An arginine sits on a strand of the target, in a site where hydrophobic and small polar side chains lie alongside a group of acidic ones. The target is proliferating cell nuclear antigen from Faustovirus, and the binder is an 82-residue minibinder.

Target sequence: MAEPRQALVALFNQCMDKINAGIAGTAAIVDTTNYGDYDCLVNLTLDKFSCSFSLEGSIDTRGEPLIIMTFRATNYKLLNINYITTRTIDELMDEYVRQMQSSYVAFAGL

Starting design: SNIKRLEFAKEVAEDYVFLIEEALKNGDKEKVKEYARNFELFYNVVMNKVDAAGSKEPKVLKLKKEVEELYKIIMELRELVQ

Predicted structure:
Amino acid sequence: MAEPRQALVALFNQCMDKINAGIAGTAAIVDTTNYGDYDCLVNLTLDKFSCSFSLEGSIDTRGEPLIIMTFRATNYKLLNINYITTRTIDELMDEYVRQMQSSYVAFAGL
Amino acid sequence: SNIKRLEFAKEVAEDYVFLIEEALKNGDKEKVKEYARNFELFYNVVMNKVDAAGSKEPKVLKLKKEVEELYKIIMELRELVQ
């Protein structure tokens, strides 16, 4: 069984892999700021399109990894904060990437 | 740097004040609780990391205080529905 820190690294990297794969299909300008080993802010812009993925890695009281994901995109005025775990990563991250791509299609070509 | 982290946290907090105030106007007590809980968990993780860095840089301390004041407002708004 992986150590809690190793499990957090794996979860963070999986989140970043999904984000980066989604970005690769866009011409957006990418600005990534790393604050630490498991914490970053990814900002995407092009024309009227903008999107932010904020990841804050943590270990819960049971020793399990989680990422606090904060998501914003042009067609969402409101932030969406969720807790990404090893159980929920595919459902939640795929949805956020789909929302980013949808916002890109709607606004970056304008 | 913790400056960009705190600037983003401030923006998130401001957005959550707006969301909670709208939910209060609509009488949606469950949304108020949901928004406040989600922000509180985000806030605690971010501020613990900012505190662990221990920066005494004036801009970090100023932004930290601003985020703390917004958190206080959010928690006060949550009390209105309890």

That arginine is the target's R72, and in the starting design it forms salt bridges with the binder's E11 and D15. The binder lays its first and second helices against a surface made mostly of strands. All structures and binding outcomes here come from a model, and none is a measurement. Each candidate carries one mutation and is compared with the running best, initially the starting design.

## Tryptophan at 5

Q: What does R5->W do in the binder's first helix?

A: It is computed to be strongly unfavorable. R5 packs against the target's Y35 and forms salt bridges with its D39 and E56. Tryptophan is bulky and uncharged, so it probably suits this acidic patch poorly, and the model cannot place the candidate reliably.

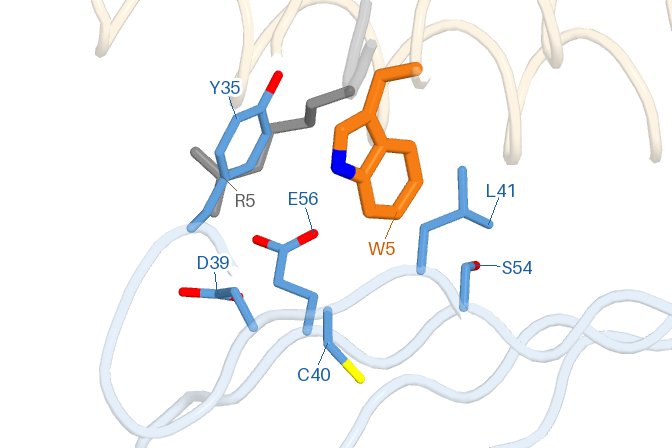
R5->W near the target's Y35, D39 and E56, with the old side chain gray, the new one orange and target residues blue. Throughout, dashed lines are the polar contacts of just the one model drawn; the description keeps to bonds found in a majority of the models.

## Arginine at 35

Q: How does Y35->R fare in the binder's second helix?

A: This mutation is computed to be favorable, and the candidate becomes the running best. Neither side chain makes lasting contact with the target. Elsewhere, the binder's F42 gains the target's T70, while the binder's L19 leaves the target's L78. The benefit may be indirect, as these contacts do not explain it.

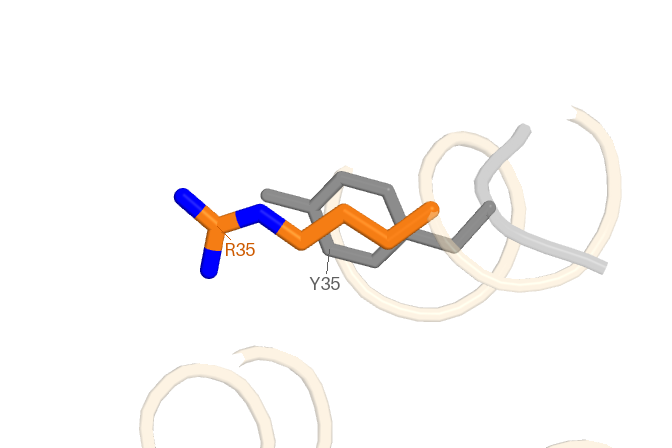
The binder's Y35->R, with no target residue near enough to draw.

## Lysine at 42

Q: With R35 in place, what comes of F42->K in the second helix?

A: The change is computed to be unfavorable. Lysine keeps phenylalanine's packing on the target's T70 and I81, adding a hydrogen bond to T70 and a salt bridge with E56. However, the binder's K4 loses its salt bridge with D31, R5 its hydrogen bond to the target's Y35 backbone, and V46 its packing on E56. The local gains seem to come at the expense of the wider fit.

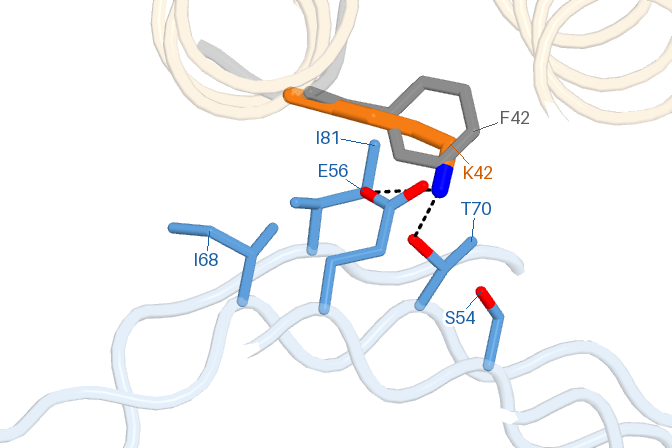
F42->K beside the target's E56, T70 and I81.

## Proline at 4

Q: What about K4->P, near the start of the first helix?

A: It is computed to be neutral, so the running best stands. Proline still packs on the target's T33 but cannot keep the salt bridge with D31, and the binder's V12 loses contact with the target's L79. That salt bridge appears dispensable, and proline is often tolerated in a helix's first turn.

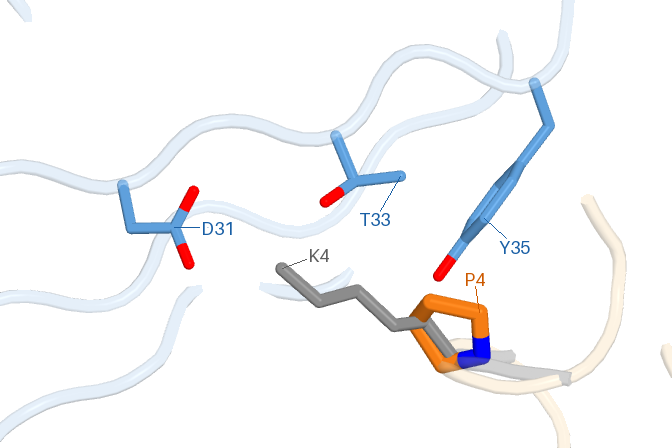
K4->P with the target's D31, T33 and Y35.

## Tyrosine at 8

Q: F8->Y adds a hydroxyl in the first helix; with what result?

A: The addition is computed to be unfavorable. Both rings rest on the target's L41, S52, S54, T70 and R72. Tyrosine also hydrogen bonds to S52, while the binder's F42 loses T70. The new bond may not repay the cost of crowding a polar group into this spot.

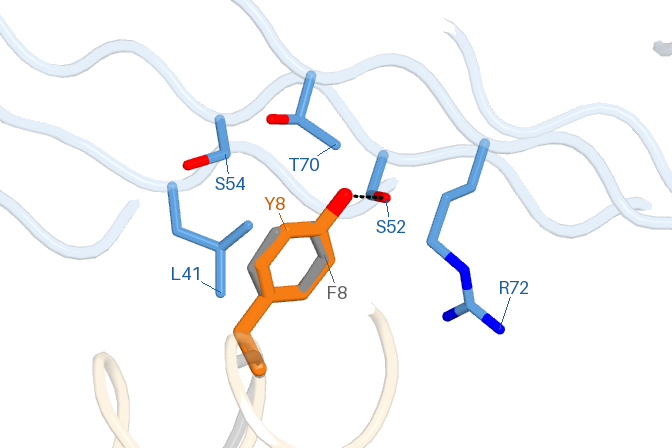
F8->Y among the target's L41, S52, S54, T70 and R72.

## Histidine at 5

Q: How does R5->H compare with the running best?

A: Histidine is computed to be very unfavorable, and no dependable bound arrangement emerges. It is shorter than arginine and mostly uncharged at neutral pH, so it is unlikely to maintain the salt bridges with the target's D39 and E56.

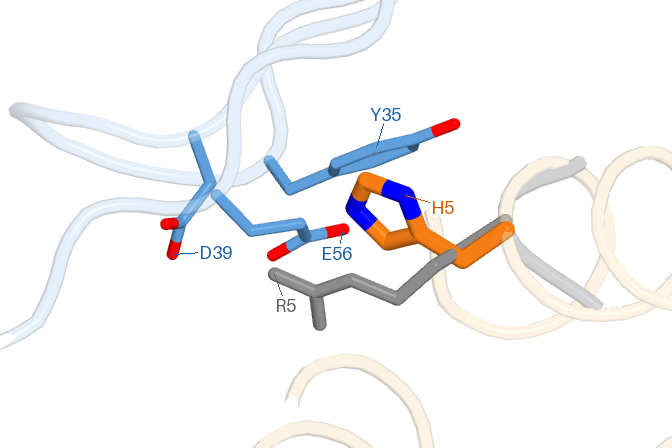
R5->H, laid onto the earlier design's pose, with the target's Y35, D39 and E56.

## Glutamine at 42

Q: Where does F42->Q leave the design?

A: Glutamine is computed to be favorable, and it joins R35 in the new running best. It keeps the packing on the target's I81 and gives up T70, while the binder's V45 gains contact with E56. Evidently no aromatic ring is required. A neutral side chain may let the helix settle without the disturbance that accompanies lysine.

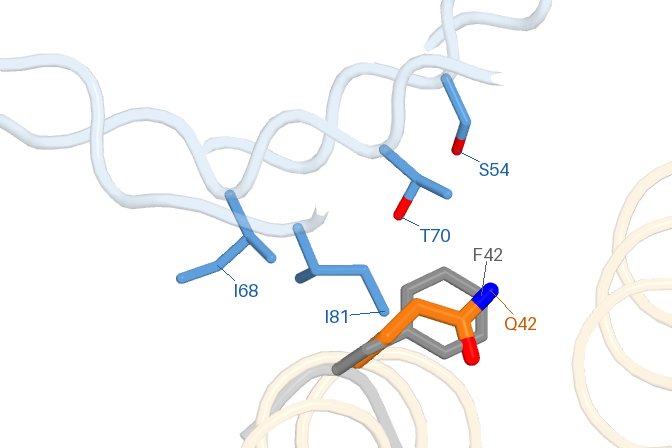
F42->Q near the target's I68, T70 and I81.

## Aspartate at 2

Q: What follows from N2->D at the binder's amino end?

A: The outcome is computed to be strongly unfavorable. Neither residue holds a steady contact with the target. The binder's L19 picks up the target's L79 and K4 loses T33, shifts too modest to explain the result. One possibility is that extra negative charge is unwelcome at the end of the helix that faces the target's acidic residues.

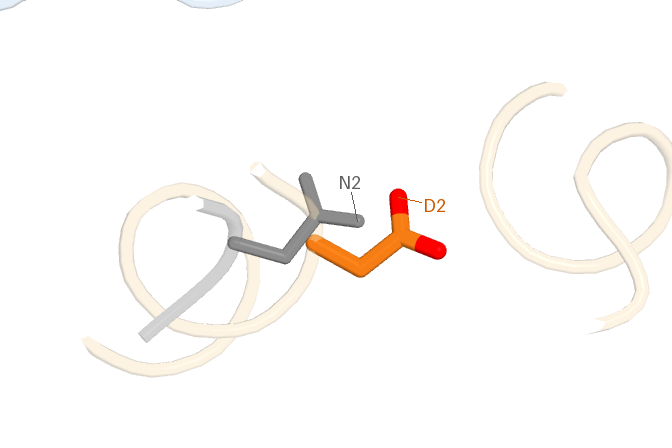
N2->D, with no target residue within drawing range.

## Leucine at 38

Q: What is the effect of N38->L in the second helix?

A: Binding is computed to be about the same, and N38 stays. Asparagine only grazes the target's I81, whereas leucine packs against it; meanwhile the binder's K4 loses T33. The added hydrophobic contact brings no net predicted gain.

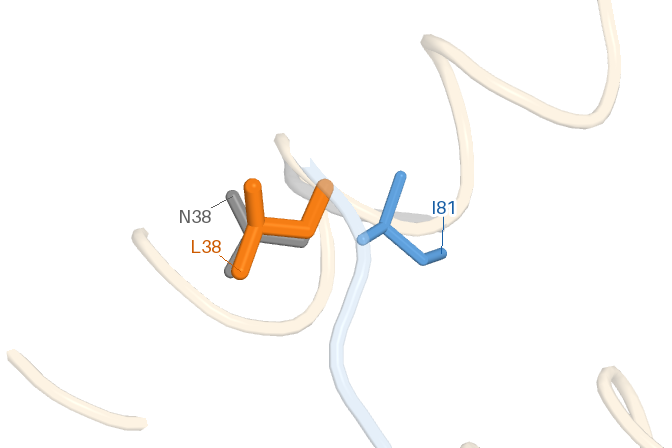
N38->L beside the target's I81.

## Glutamate at 41

Q: How does the second helix respond to L41->E?

A: This candidate is computed to be highly unfavorable. The binder's L41 lies against the target's I81 and Y83, and with glutamate the model finds no convincing complex. A carboxylate would have to shed water against these largely nonpolar partners, which is a likely reason.

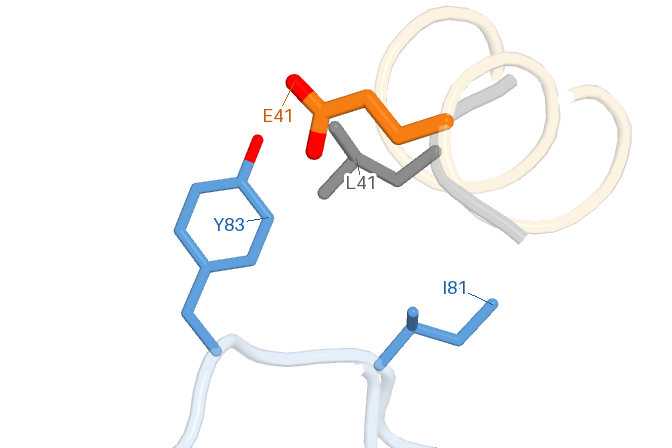
The binder's L41->E, laid onto the earlier design's pose, by the target's I81 and Y83.

## Proline at 4, with Q42

Q: What does K4->P do now that the binder carries Q42?

A: Once again it is computed to be neutral and is not kept. Proline retains the packing on the target's T33 and forfeits the salt bridge with D31, this time with no other contact changing. The repeat supports the inference that this charge pair contributes little.

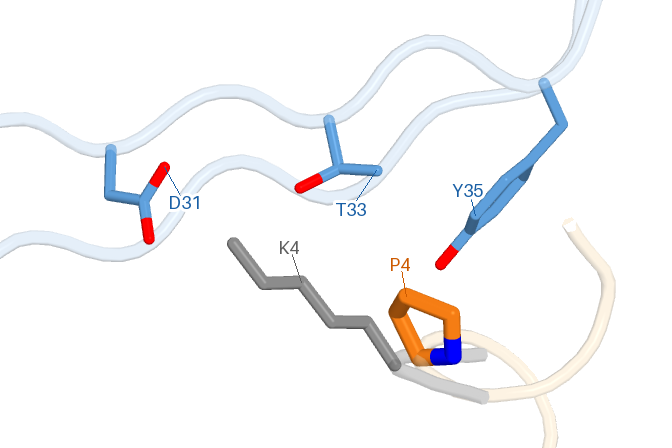
K4->P near the target's D31, T33 and Y35.

## Methionine at 45

Q: V45->M lengthens a side chain on the second helix; how does it fare?

A: The longer residue is computed to be unfavorable. Valine packs on the target's E56 and I68. Methionine keeps both and reaches S58, but the binder's F8 loses contact with R72. The extra bulk may nudge the binder out of its better seating.

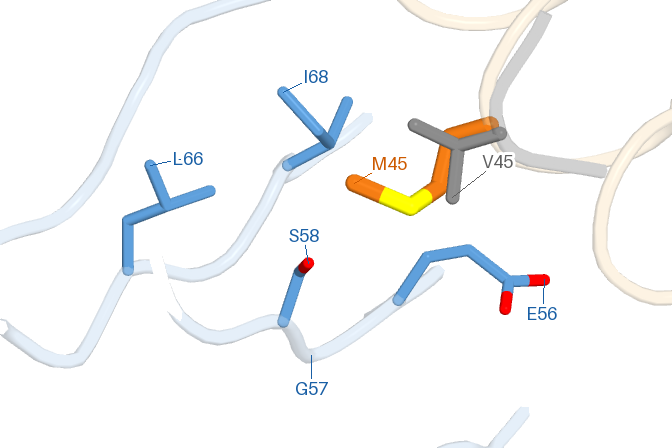
V45->M with the target's E56, S58 and I68.

## Asparagine at 15

Q: What happens with D15->N in the first helix?

A: It is computed to be markedly unfavorable. D15 forms a salt bridge with the target's R72 and packs on Y76 and L79; with asparagine, the binder's placement becomes uncertain. The side chains are nearly the same size, which points to the negative charge as the feature that matters.

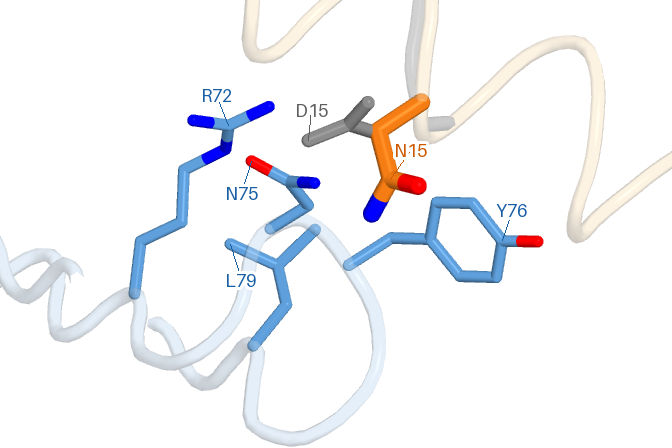
D15->N, laid onto the earlier design's pose, near the target's R72, Y76 and L79.

## Threonine at 38

Q: And N38->T?

A: Threonine is computed to be no better or worse, leaving the running best unchanged. Like leucine, it turns a glancing touch on the target's I81 into packing, while the binder's K4 loses T33 and V45 loses E56. Position 38 seems to accept varied side chains without rewarding the closer contact.

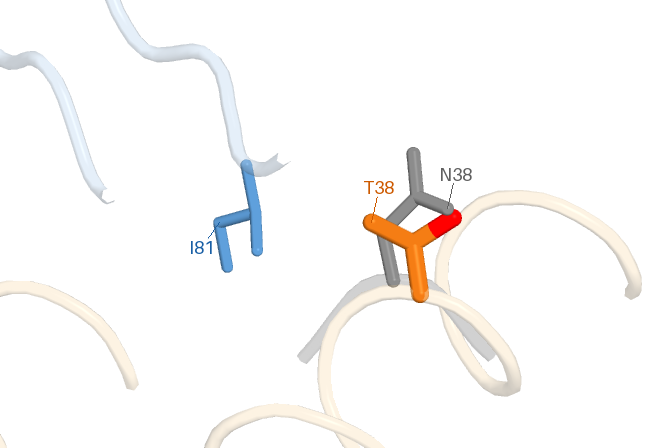
N38->T next to the target's I81.

## Alanine at 8

Q: What does the model make of F8->A?

A: The mutation is computed to be severely unfavorable, with no trustworthy docked structure. Alanine's methyl group cannot cover the surface that phenylalanine spans, from the target's L41 across S52, S54 and T70 to R72. Taken with tyrosine, this suggests a place for a large, wholly nonpolar side chain.

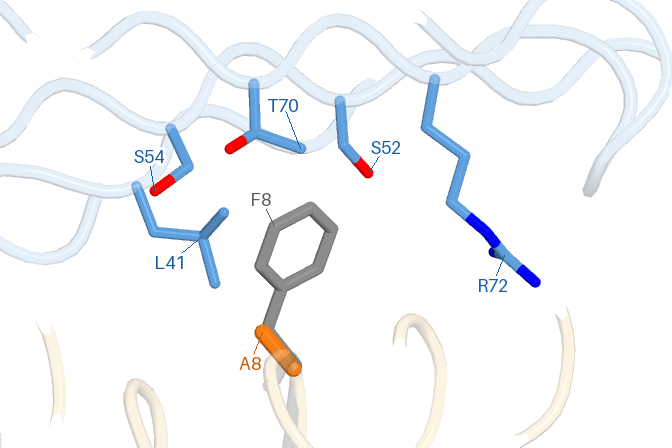
F8->A, laid onto the earlier design's pose, over the target's L41, S52, S54, T70 and R72.

## Lysine at 5

Q: R5->K exchanges one basic residue for another; what is the result?

A: Lysine is computed to be strongly unfavorable, and the model settles on no clear binding mode. Charge alone therefore seems insufficient. Arginine's long reach and flat, hydrogen-bonding head probably let it engage the target's D39, E56 and Y35 together, which tryptophan, histidine and lysine all appear unable to do.

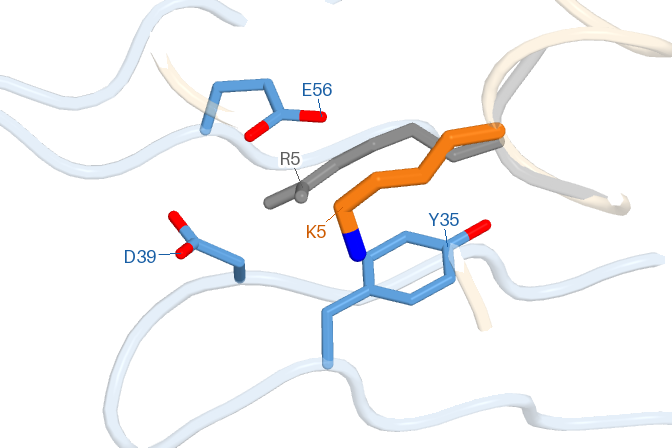
R5->K, laid onto the earlier design's pose, beside the target's Y35, D39 and E56.

## Tyrosine at 18

Q: How does F18->Y play out in the first helix?

A: This one is computed to be neutral, and F18 remains. Either ring packs against Y76 in a target loop. Unlike at position 8, the hydroxyl carries no apparent cost, perhaps because it can stay in water.

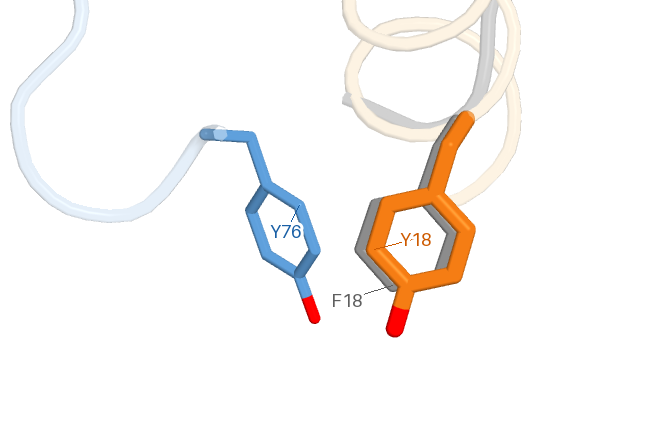
F18->Y against the target's Y76.

## Serine at 12

Q: What does V12->S bring to the first helix?

A: The swap is computed to be very unfavorable. Valine packs on the target's T70, and the serine candidate has no well-defined position on the target. Smaller and polar, serine probably leaves a gap where a nonpolar group fits between F8 and Y16 on the binder's contact face.

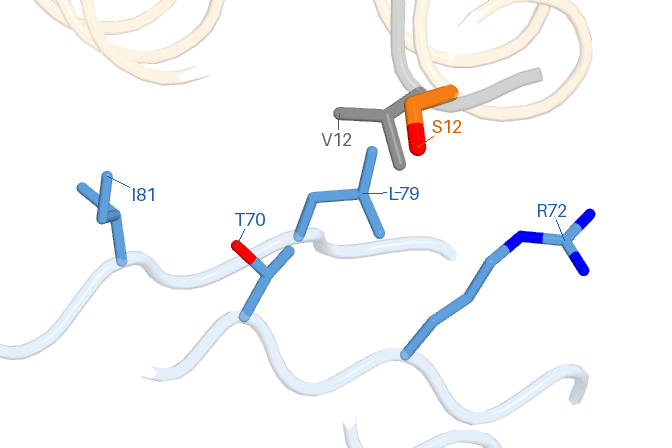
V12->S near the target's T70, R72, L79 and I81.

## What the predictions favor

The overall best carries Y35->R and F42->Q. It is computed to be far more favorable than the starting design, and its interface is modelled with confidence.

Final design: SNIKRLEFAKEVAEDYVFLIEEALKNGDKEKVKERARNFELQYNVVMNKVDAAGSKEPKVLKLKKEVEELYKIIMELRELVQ

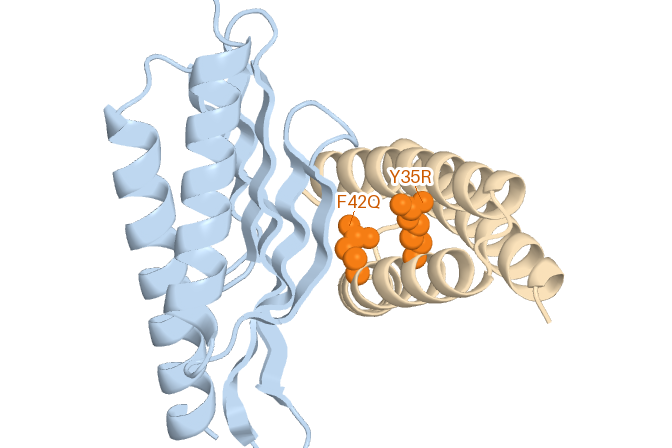
The final complex, with the target pale blue, the binder pale orange and side chains that differ from the start as orange spheres.

On the first helix, the predictions favor arginine at 5 for the target's D39, E56 and Y35, and phenylalanine at 8 for the surface around S52, S54 and T70. They also favor nonpolar valine at 12 against T70 and negatively charged aspartate at 15 opposite R72. On the second helix, they favor hydrophobic leucine at 41 against I81 and Y83, neutral glutamine at 42, and compact valine at 45 against E56 and I68. Arginine at 35 helps without steady target contact. The binder's E11, Y16, V46 and K49 also touch the target, but their importance is untested.

Binder positions 4, 18 and 38 tolerate the replacements tried. The predictions argue against replacing R5, even with lysine, shrinking F8 or giving it a hydroxyl, making V12 polar, neutralizing D15, and placing acids at 2 or 41. They also disfavor lysine at 42 and methionine at 45, where new contacts come with losses elsewhere on the interface.